# Mutating a minibinder against a Chloroflexota cupin protein

The target is an (S)-ureidoglycine aminohydrolase cupin domain-containing protein from Chloroflexota.

Target sequence: MSNQDGLIRSIDPHSAVLDSWPITERDILQGTPAASGKVLWQSDNQCLLNGVWSCTPGSFEFDFTWDETIYFINGRVEISDESGHSQIYNGGDYIHITKGTKTVWKVKQKILKVFYIRSDDPVVF

Starting binder: MTEEEKIELFYEKSDELFDLLMEAGLDEALNKFANAASEDPRSVGKYKEEIMDLLDEAFEEDPEAAEKYKDRIKEVAEILE

Modelled complex:
């Protein structure tokens, strides 16, 4: 019996088994960053979802085609955009990245984050 | 130096070393260093010799080029000793 049959769902981000969500090789800039994650809940039209995501150190580009709110549980990452803005985020930081933002991520210490995505189109990992 | 000051210095020097290894394309040493630091800052010292061996491997044809990276690994590892 899946715990997804209930009206309340949970994941323990620290112990959950995460699925491989590989970063497209073309987007990798340096290193061998390996991302993984797990969806906690997704709406019927697949446009809203939340979950857990982890990524090992390295650097990659990511073009946000959706809005994403992120709470970093652990890790250290420098995120920059095309305007030249750049900032380091650590565990405890809570951020929002707006659709249309083109970013570079430098994962300096392995990330563990929870996220909420709002998209205009269905999201499939 | 206080423990808090050492931890801040560790992150400062680790960020510098991350960028140095990344810009040099030293992926195996970068991965081992960053994963060790992510486990626990004190783990850099635990894995120091393995990281330096990866640097020696990457610079097999030019061993003098490895020394500056090895010096930086040692510097970072010693902060929290």
């Amino acid at each position: 019996m899946s715990n997804q049959d209930g009206l309340i769902r949970s994941i323990d981000p620290h112990s959950a088994v995460l699925d491989s969500w590989p970063i497209t090789e073309r987007d990798i800039l340096q290193g061998t960053p390996a991302a993984s994650g797990k969806v906690l809940w997704q709406s019927d039209n697949q446009c809203l979802l939340n979950g857990v995501w982890s990524c090992t150190p390295g650097s990659f580009e990511f073009d946000f085609t959706w809005d994403e709110t992120i709470y970093f549980i652990n890790g250290r990452v420098e995120i920059s955009d095309e305007s030249g803005h750049s900032q380091i985020y650590n565990g405890g930081d809570y951020i929002h990245i707006t659709k249309g933002t083109k970013t570079v991520w430098k994962v300096k210490q392995k990330i563990l984050k929870v996220f909420y995505i709002r998209s205009d189109d269905p999201v499939v990992f | 130096m206080t423990e808090e000051e050492k931890i801040e210095l560790f992150y400062e020097k680790s960020d510098e070393l991350f960028d140095l290894l990344m810009e040099a394309g030293l992926d195996e040493a970068l991965n081992k260093f960053a994963n060790a630091a992510s486990e626990d800052p004190r783990s850099v010292g635990k894995y120091k010799e393995e990281i330096m061996d990866l640097l020696d491997e990457a610079f097999e044809e030019d061993p003098e080029a490895a020394e500056k990276y090895k010096d930086r690994i040692k510097e970072v590892a010693e902060i929290l000793e």

All structures and effects on binding here are computed, and none has been checked by experiment.

## Mutant 1: D15E + F18D + N31Y

On the binder's first helix, D15 forms a salt bridge with target R76, and F18 rests against target V107 and K108. On the second helix, N31 hydrogen-bonds to target T32.

The mutant ranks far worse and has no reliable bound structure, so the starting design remains the current lead. Replacing an interface aromatic ring with a small, charged side chain is a plausible cause, though either other mutation could contribute.

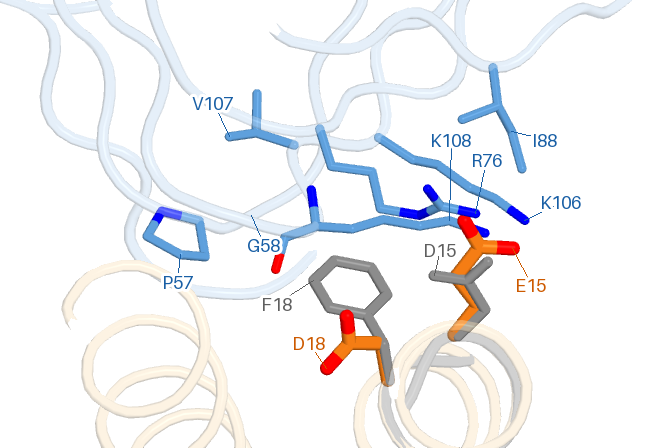
D15E and F18D laid onto the earlier pose near target R76, V107 and K108, with old side chains gray, new ones orange and target residues blue. These views use one predicted model apiece and draw its polar contacts as dashes; the description keeps to bonds found in a majority of the models.

## Mutant 2: N31Q + A37T + S38Q

All three sit on helix 2. N31 bonds to target T32, A37 only grazes target Q109, and S38 lies against target Q109 and K110, hydrogen-bonding to the K110 backbone.

Predicted binding is far stronger, and this becomes the current lead. Q31 now touches target P57 and bonds to its backbone, T37 hydrogen-bonds to target Q109, and Q38 preserves the serine's contacts. Binder F18 also gains contact with P57. Larger polar side chains seem to fit this surface better, but the credit belongs to the set.

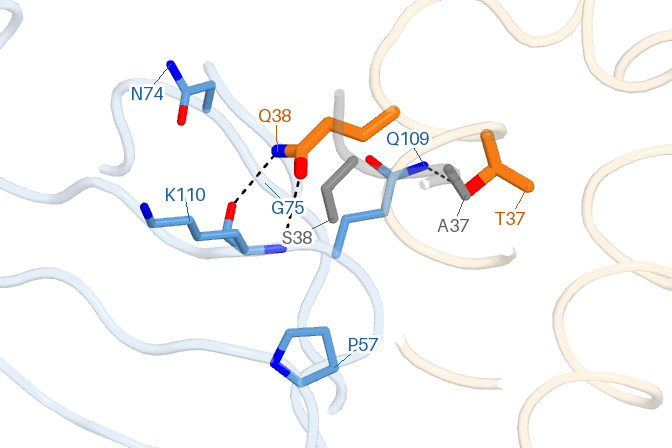
S38Q and A37T beside target Q109 and K110.

## Mutant 3: Y69L

Binder Y69, on helix 4, has no lasting contact with the target.

This single mutation ranks far worse. Leucine stays off the target too, but binder Q31 loses its bond to the target P57 backbone. The contacts hardly explain so large a drop; perhaps tyrosine helps hold the binding helices in position.

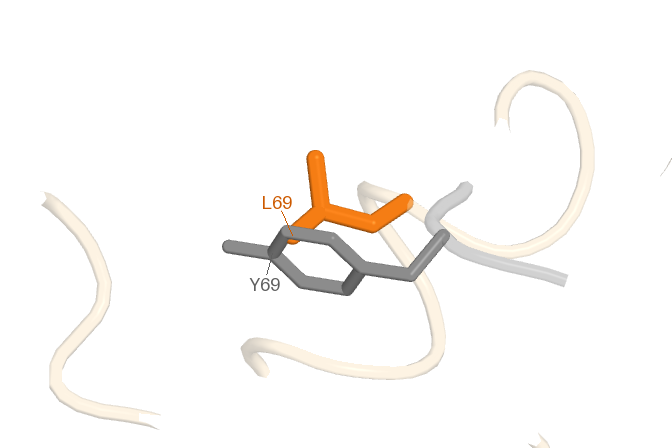
Y69L, with the old binder laid onto the new pose and no target residue close enough to draw.

## Mutant 4: R72M + I79V + E81Q

R72 and I79 are on helix 4, and E81 ends the binder chain. None consistently touches the target.

The ranking is about the same, so the current lead stays. The replacements make no steady target contacts either, which fits the neutral result.

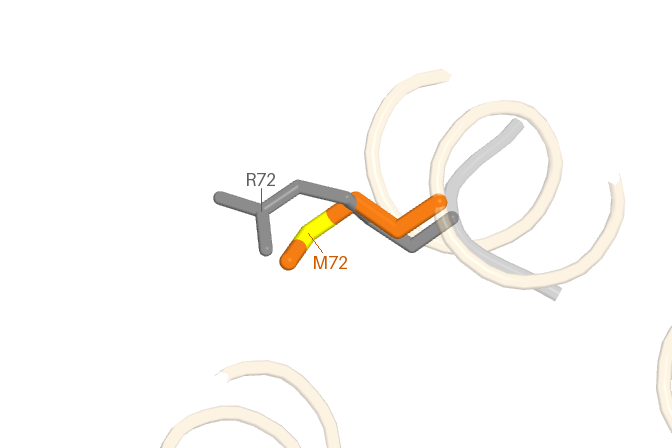
R72M, with no target residue near enough to show.

## Mutant 5: M22L + I73L

M22 on helix 1 lies against target Q30, G58, S59 and K106. I73 on helix 4 is away from the interface.

The pair is predicted to bind better and is carried forward. L22 retains only the Q30 and K106 contacts, L73 stays off the target, and binder D27 settles against target T32. The less flexible leucine may fit position 22 at a lower entropic cost, or L73 may improve the binder's own packing.

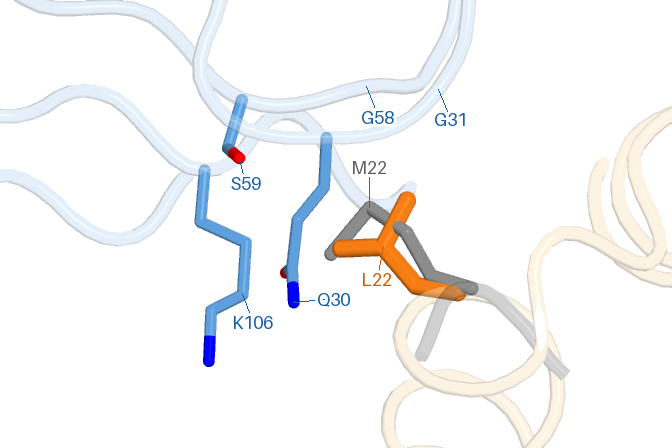
M22L among target Q30, G58, S59 and K106.

## Mutant 6: E23S + L30A

Both binder residues are at the fringe of the interface: E23 brushes target Q30, and L30 brushes target P57.

Predicted binding is far weaker. S23 still grazes Q30, but A30 no longer reaches the target. Binder F18 and L22 both lose target K106, and the salt bridge to target K108 passes from binder D15 to D19. Trimming L30 may remove support for neighboring side chains, though E23S could also matter.

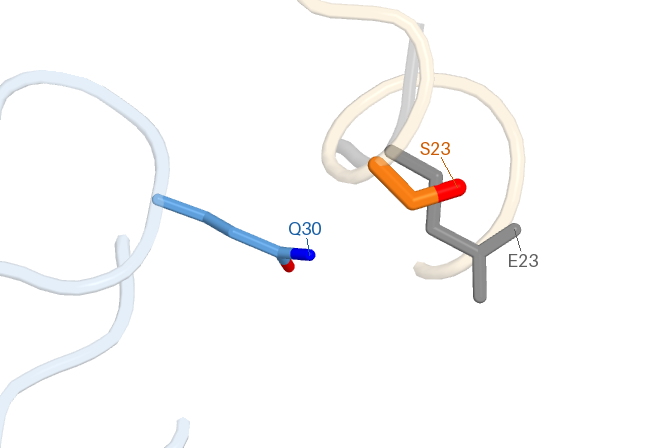
E23S next to target Q30.

## Mutant 7: F18L + L22I + E23A

On helix 1, F18 spans target P57, K106, V107 and K108. L22 meets target Q30 and K106, while E23 just skims Q30.

This combination ranks far worse. L18 keeps only K108, I22 trades K106 for target G58, and A23 remains marginal. Binder Q31 also loses its hold on P57. The likeliest explanation is that leucine cannot cover the surface the phenylalanine ring does, although F18L is not tested alone.

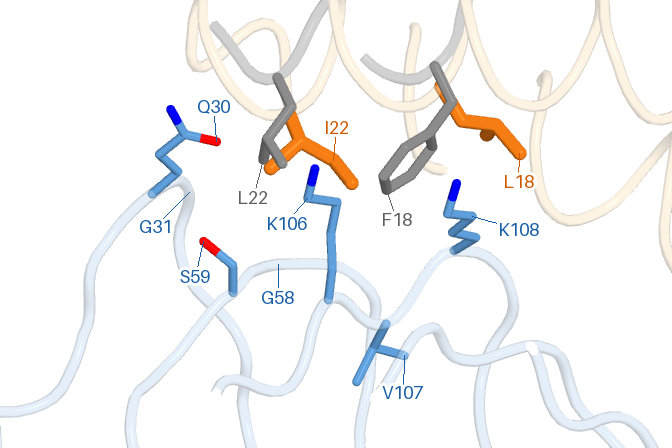
L22I and F18L facing target Q30, G58, K106, V107 and K108.

## Mutant 8: L30M

L30 on helix 2 is only in glancing contact with target P57.

The mutant ranks better and takes over as the current lead. M30 sits properly against P57, probably because its longer, flexible side chain can reach the nonpolar proline ring. Target K108 again switches its salt bridge from binder D15 to D19. That switch also occurs in mutant 6, so it says little about the outcome.

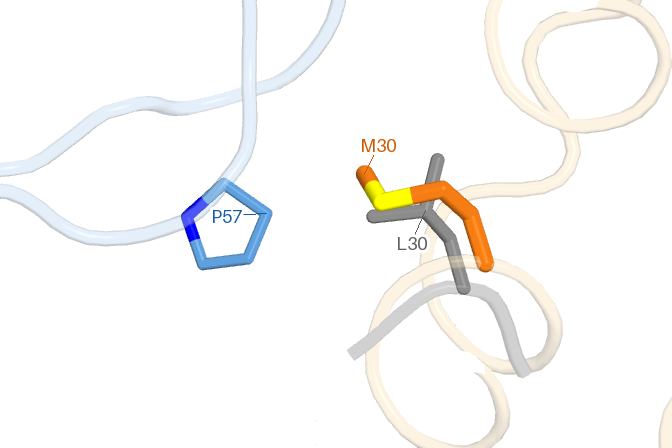
L30M beside target P57.

## Mutant 9: D27N + A34S + L80F

On helix 2, D27 lightly touches target G31 and T32, and A34 rests on target P57. L80, near the binder's C terminus, has no steady target contact.

Predicted binding is stronger, and all three mutations are kept. S34 hydrogen-bonds to the backbone of target K108, while N27 stays peripheral and F80 stays clear of the target. A small hydroxyl satisfying a backbone group is the most visible explanation, but the other mutations may share in the gain.

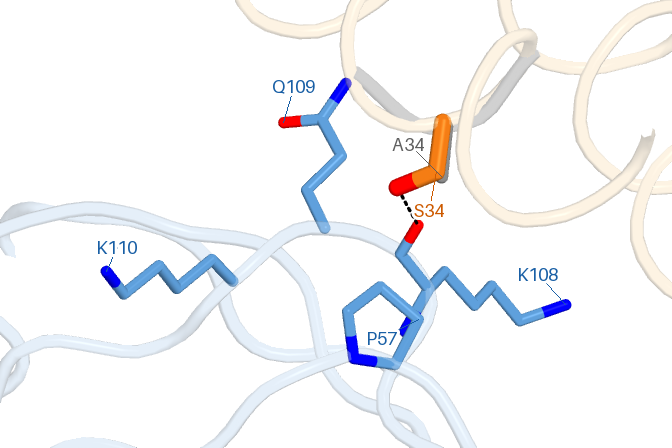
A34S near target P57, K108 and Q109.

## Mutant 10: Q31L + Q38R

In the current lead, Q31 leans on target P57. Q38 lies against target Q109 and bonds to the target K110 backbone.

The mutant is predicted to bind worse. L31 still touches P57, and R38 keeps the glutamine's contacts while adding a hydrogen bond to target N74 and packing against K110. The contacts alone don't explain the loss. Positive charge beside K110 may be unfavorable, or position 31 may prefer a polar group.

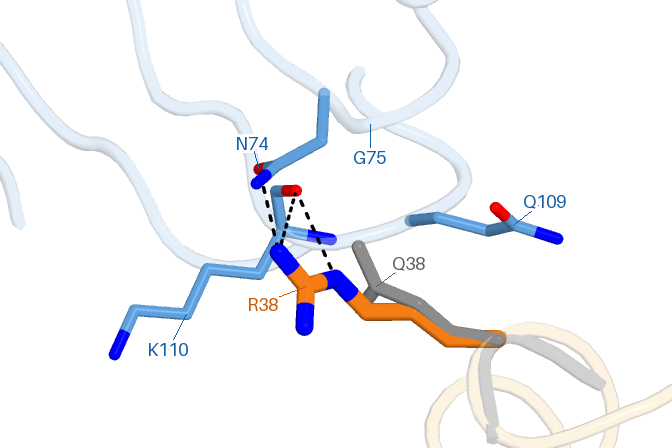
Q38R near target N74, Q109 and K110.

## Mutant 11: Y11K + D19M

On helix 1, Y11 rests against target R76. D19 forms salt bridges with target K106 and K108, though it also sits near the negatively charged target E78.

The result ranks worse. K11 puts positive charge next to R76, and M19 touches K106 but cannot form salt bridges. Binder D15 picks up a bridge to K108, while binder F18 and L22 lose K106. Both mutations make the binder less negative opposite a basic surface, which probably accounts for the decline.

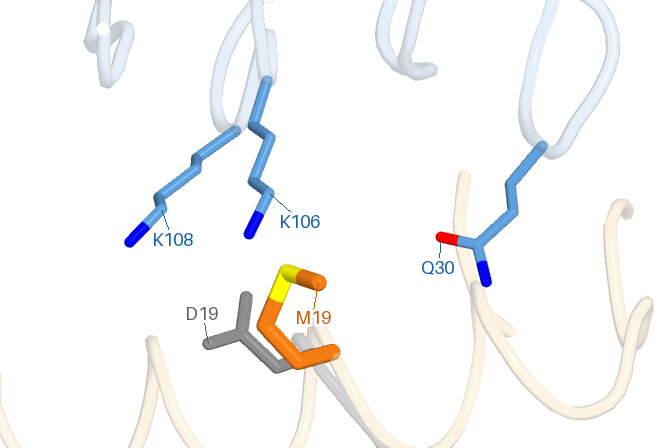
D19M beside target K106 and K108.

## Mutant 12: D15W + Q31L + S34V

Binder D15 pairs with target R76 and touches target K108. Binder Q31 contacts target P57, and binder S34 bonds to the K108 backbone.

The mutant ranks far worse, with no dependable binding pose. Tryptophan cannot replace the salt bridge, valine lacks the serine's hydroxyl, and both add bulk. Any of these changes, or Q31L, could be responsible.

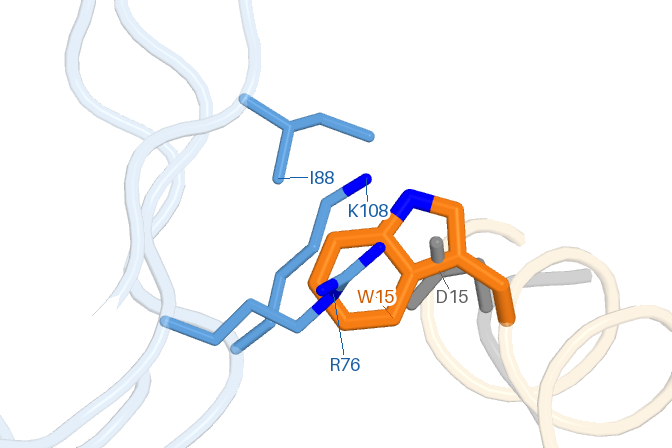
D15W near target R76, I88 and K108.

## Mutant 13: L22F

L22 on helix 1 fits against target Q30, G58 and K106.

Predicted binding is far weaker. F22 keeps those contacts, reaches target S59 and makes a backbone hydrogen bond to Q30. However, binder F18 loses target V107 and binder D15 loses target K108. The larger ring may be nudging helix 1 out of place, so that local gains cost packing elsewhere.

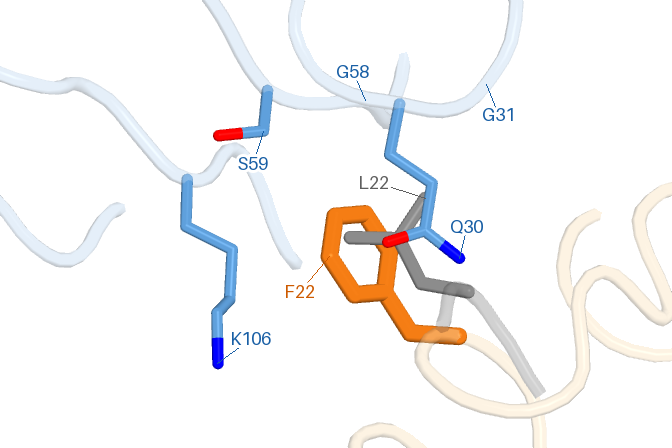
L22F among target Q30, G58, S59 and K106.

## Mutant 14: Y11I + D15T + L22I

Along helix 1, Y11 lies against target R76 and D15 forms a salt bridge with it. L22 touches target Q30, G58 and K106.

These mutations rank far worse. I11 hardly reaches R76, and T15 touches target K108 but makes no salt bridge. I22 loses K106, as in mutant 7, and binder F18 loses target V107. Releasing R76 is a likely cause, and all three replacements are beta-branched, which tends to suit helices less well.

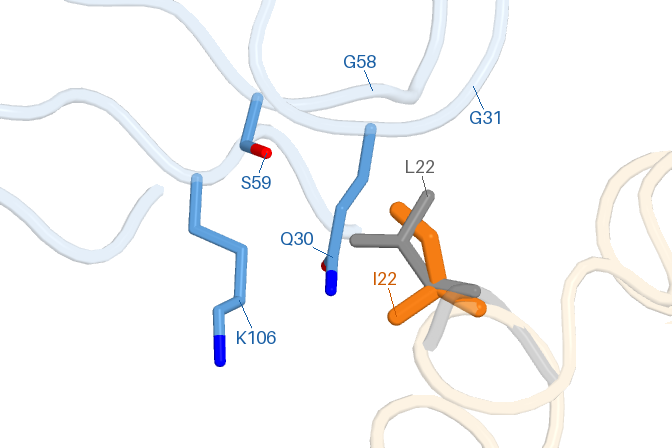
L22I near target Q30, G58 and K106.

## Mutant 15: S34A + T37P

On helix 2, S34 hydrogen-bonds to the target K108 backbone and T37 to target Q109.

The mutant ranks far worse and cannot be placed on the target with confidence. Both hydroxyls are gone. Earlier leads tolerate A34, so suspicion falls mainly on proline, which lacks a backbone NH and can distort a helix.

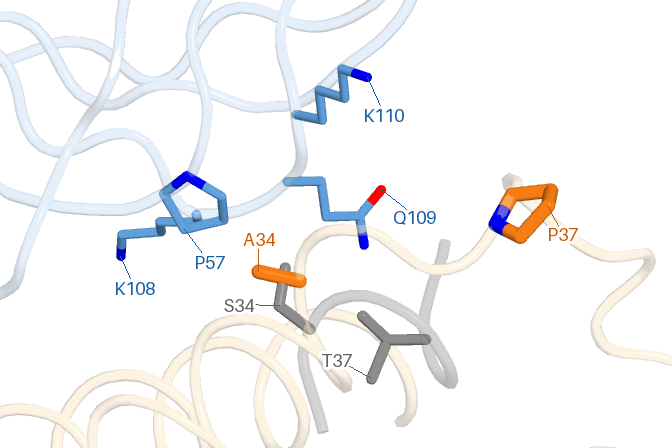
S34A and T37P near target K108 and Q109.

## Mutant 16: D15V + D19T + E23L

On helix 1, D15 forms a salt bridge with target R76, and D19 with target K106 and K108. E23 grazes target Q30.

Predicted binding is far weaker, and no trustworthy complex emerges. Removing all three acidic side chains probably destroys the charge match with the target's basic strands.

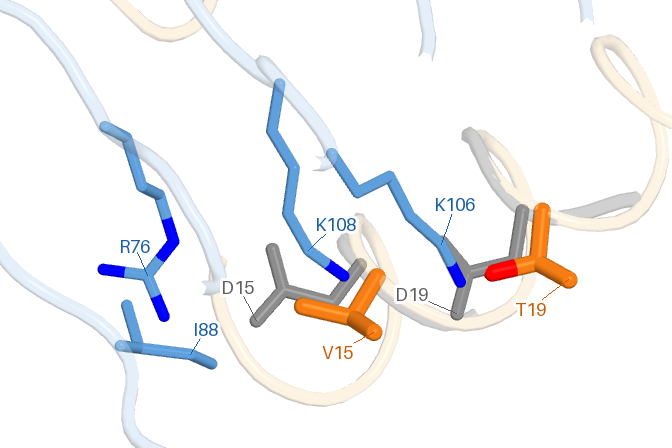
D15V and D19T laid onto the earlier pose near target R76, K106 and K108.

## What this target wants from a binder

The best design is mutant 9, which ranks far better than the start and has a confidently predicted interface. It carries M22L + D27N + L30M + N31Q + A34S + A37T + S38Q + I73L + L80F.

Final binder: MTEEEKIELFYEKSDELFDLLLEAGLNEAMQKFSNATQEDPRSVGKYKEEIMDLLDEAFEEDPEAAEKYKDRLKEVAEIFE

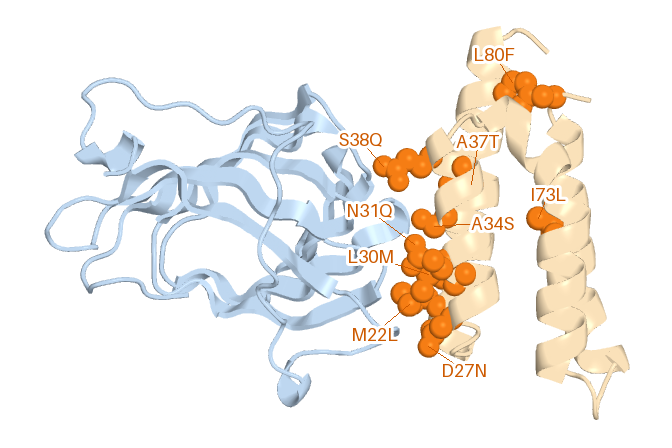
The final complex, with the target pale blue, the binder pale orange and side chains that differ from the start as orange spheres.

On helix 1, the predictions favor acidic D15 and D19 opposite target R76, K106 and K108, with aromatic Y11 against R76 and F18 spanning target P57 and K106 to K108. Position 22 does best with a medium-sized nonpolar side chain such as leucine.

On helix 2, they favor M30 and Q31 against target P57, followed by neutral hydrogen-bonding residues: S34 to the target K108 backbone, T37 to target Q109 and Q38 to the target K110 backbone. Most of these preferences come from combined mutations, so individual contributions are uncertain.

The clearest things to avoid are phenylalanine at binder position 22 and leucine in place of Y69, even though Y69 makes no steady target contact. The predictions also argue against losing the aspartates, shrinking F18 or residue 30, placing positive charge beside target R76 or K110, and putting proline in helix 2.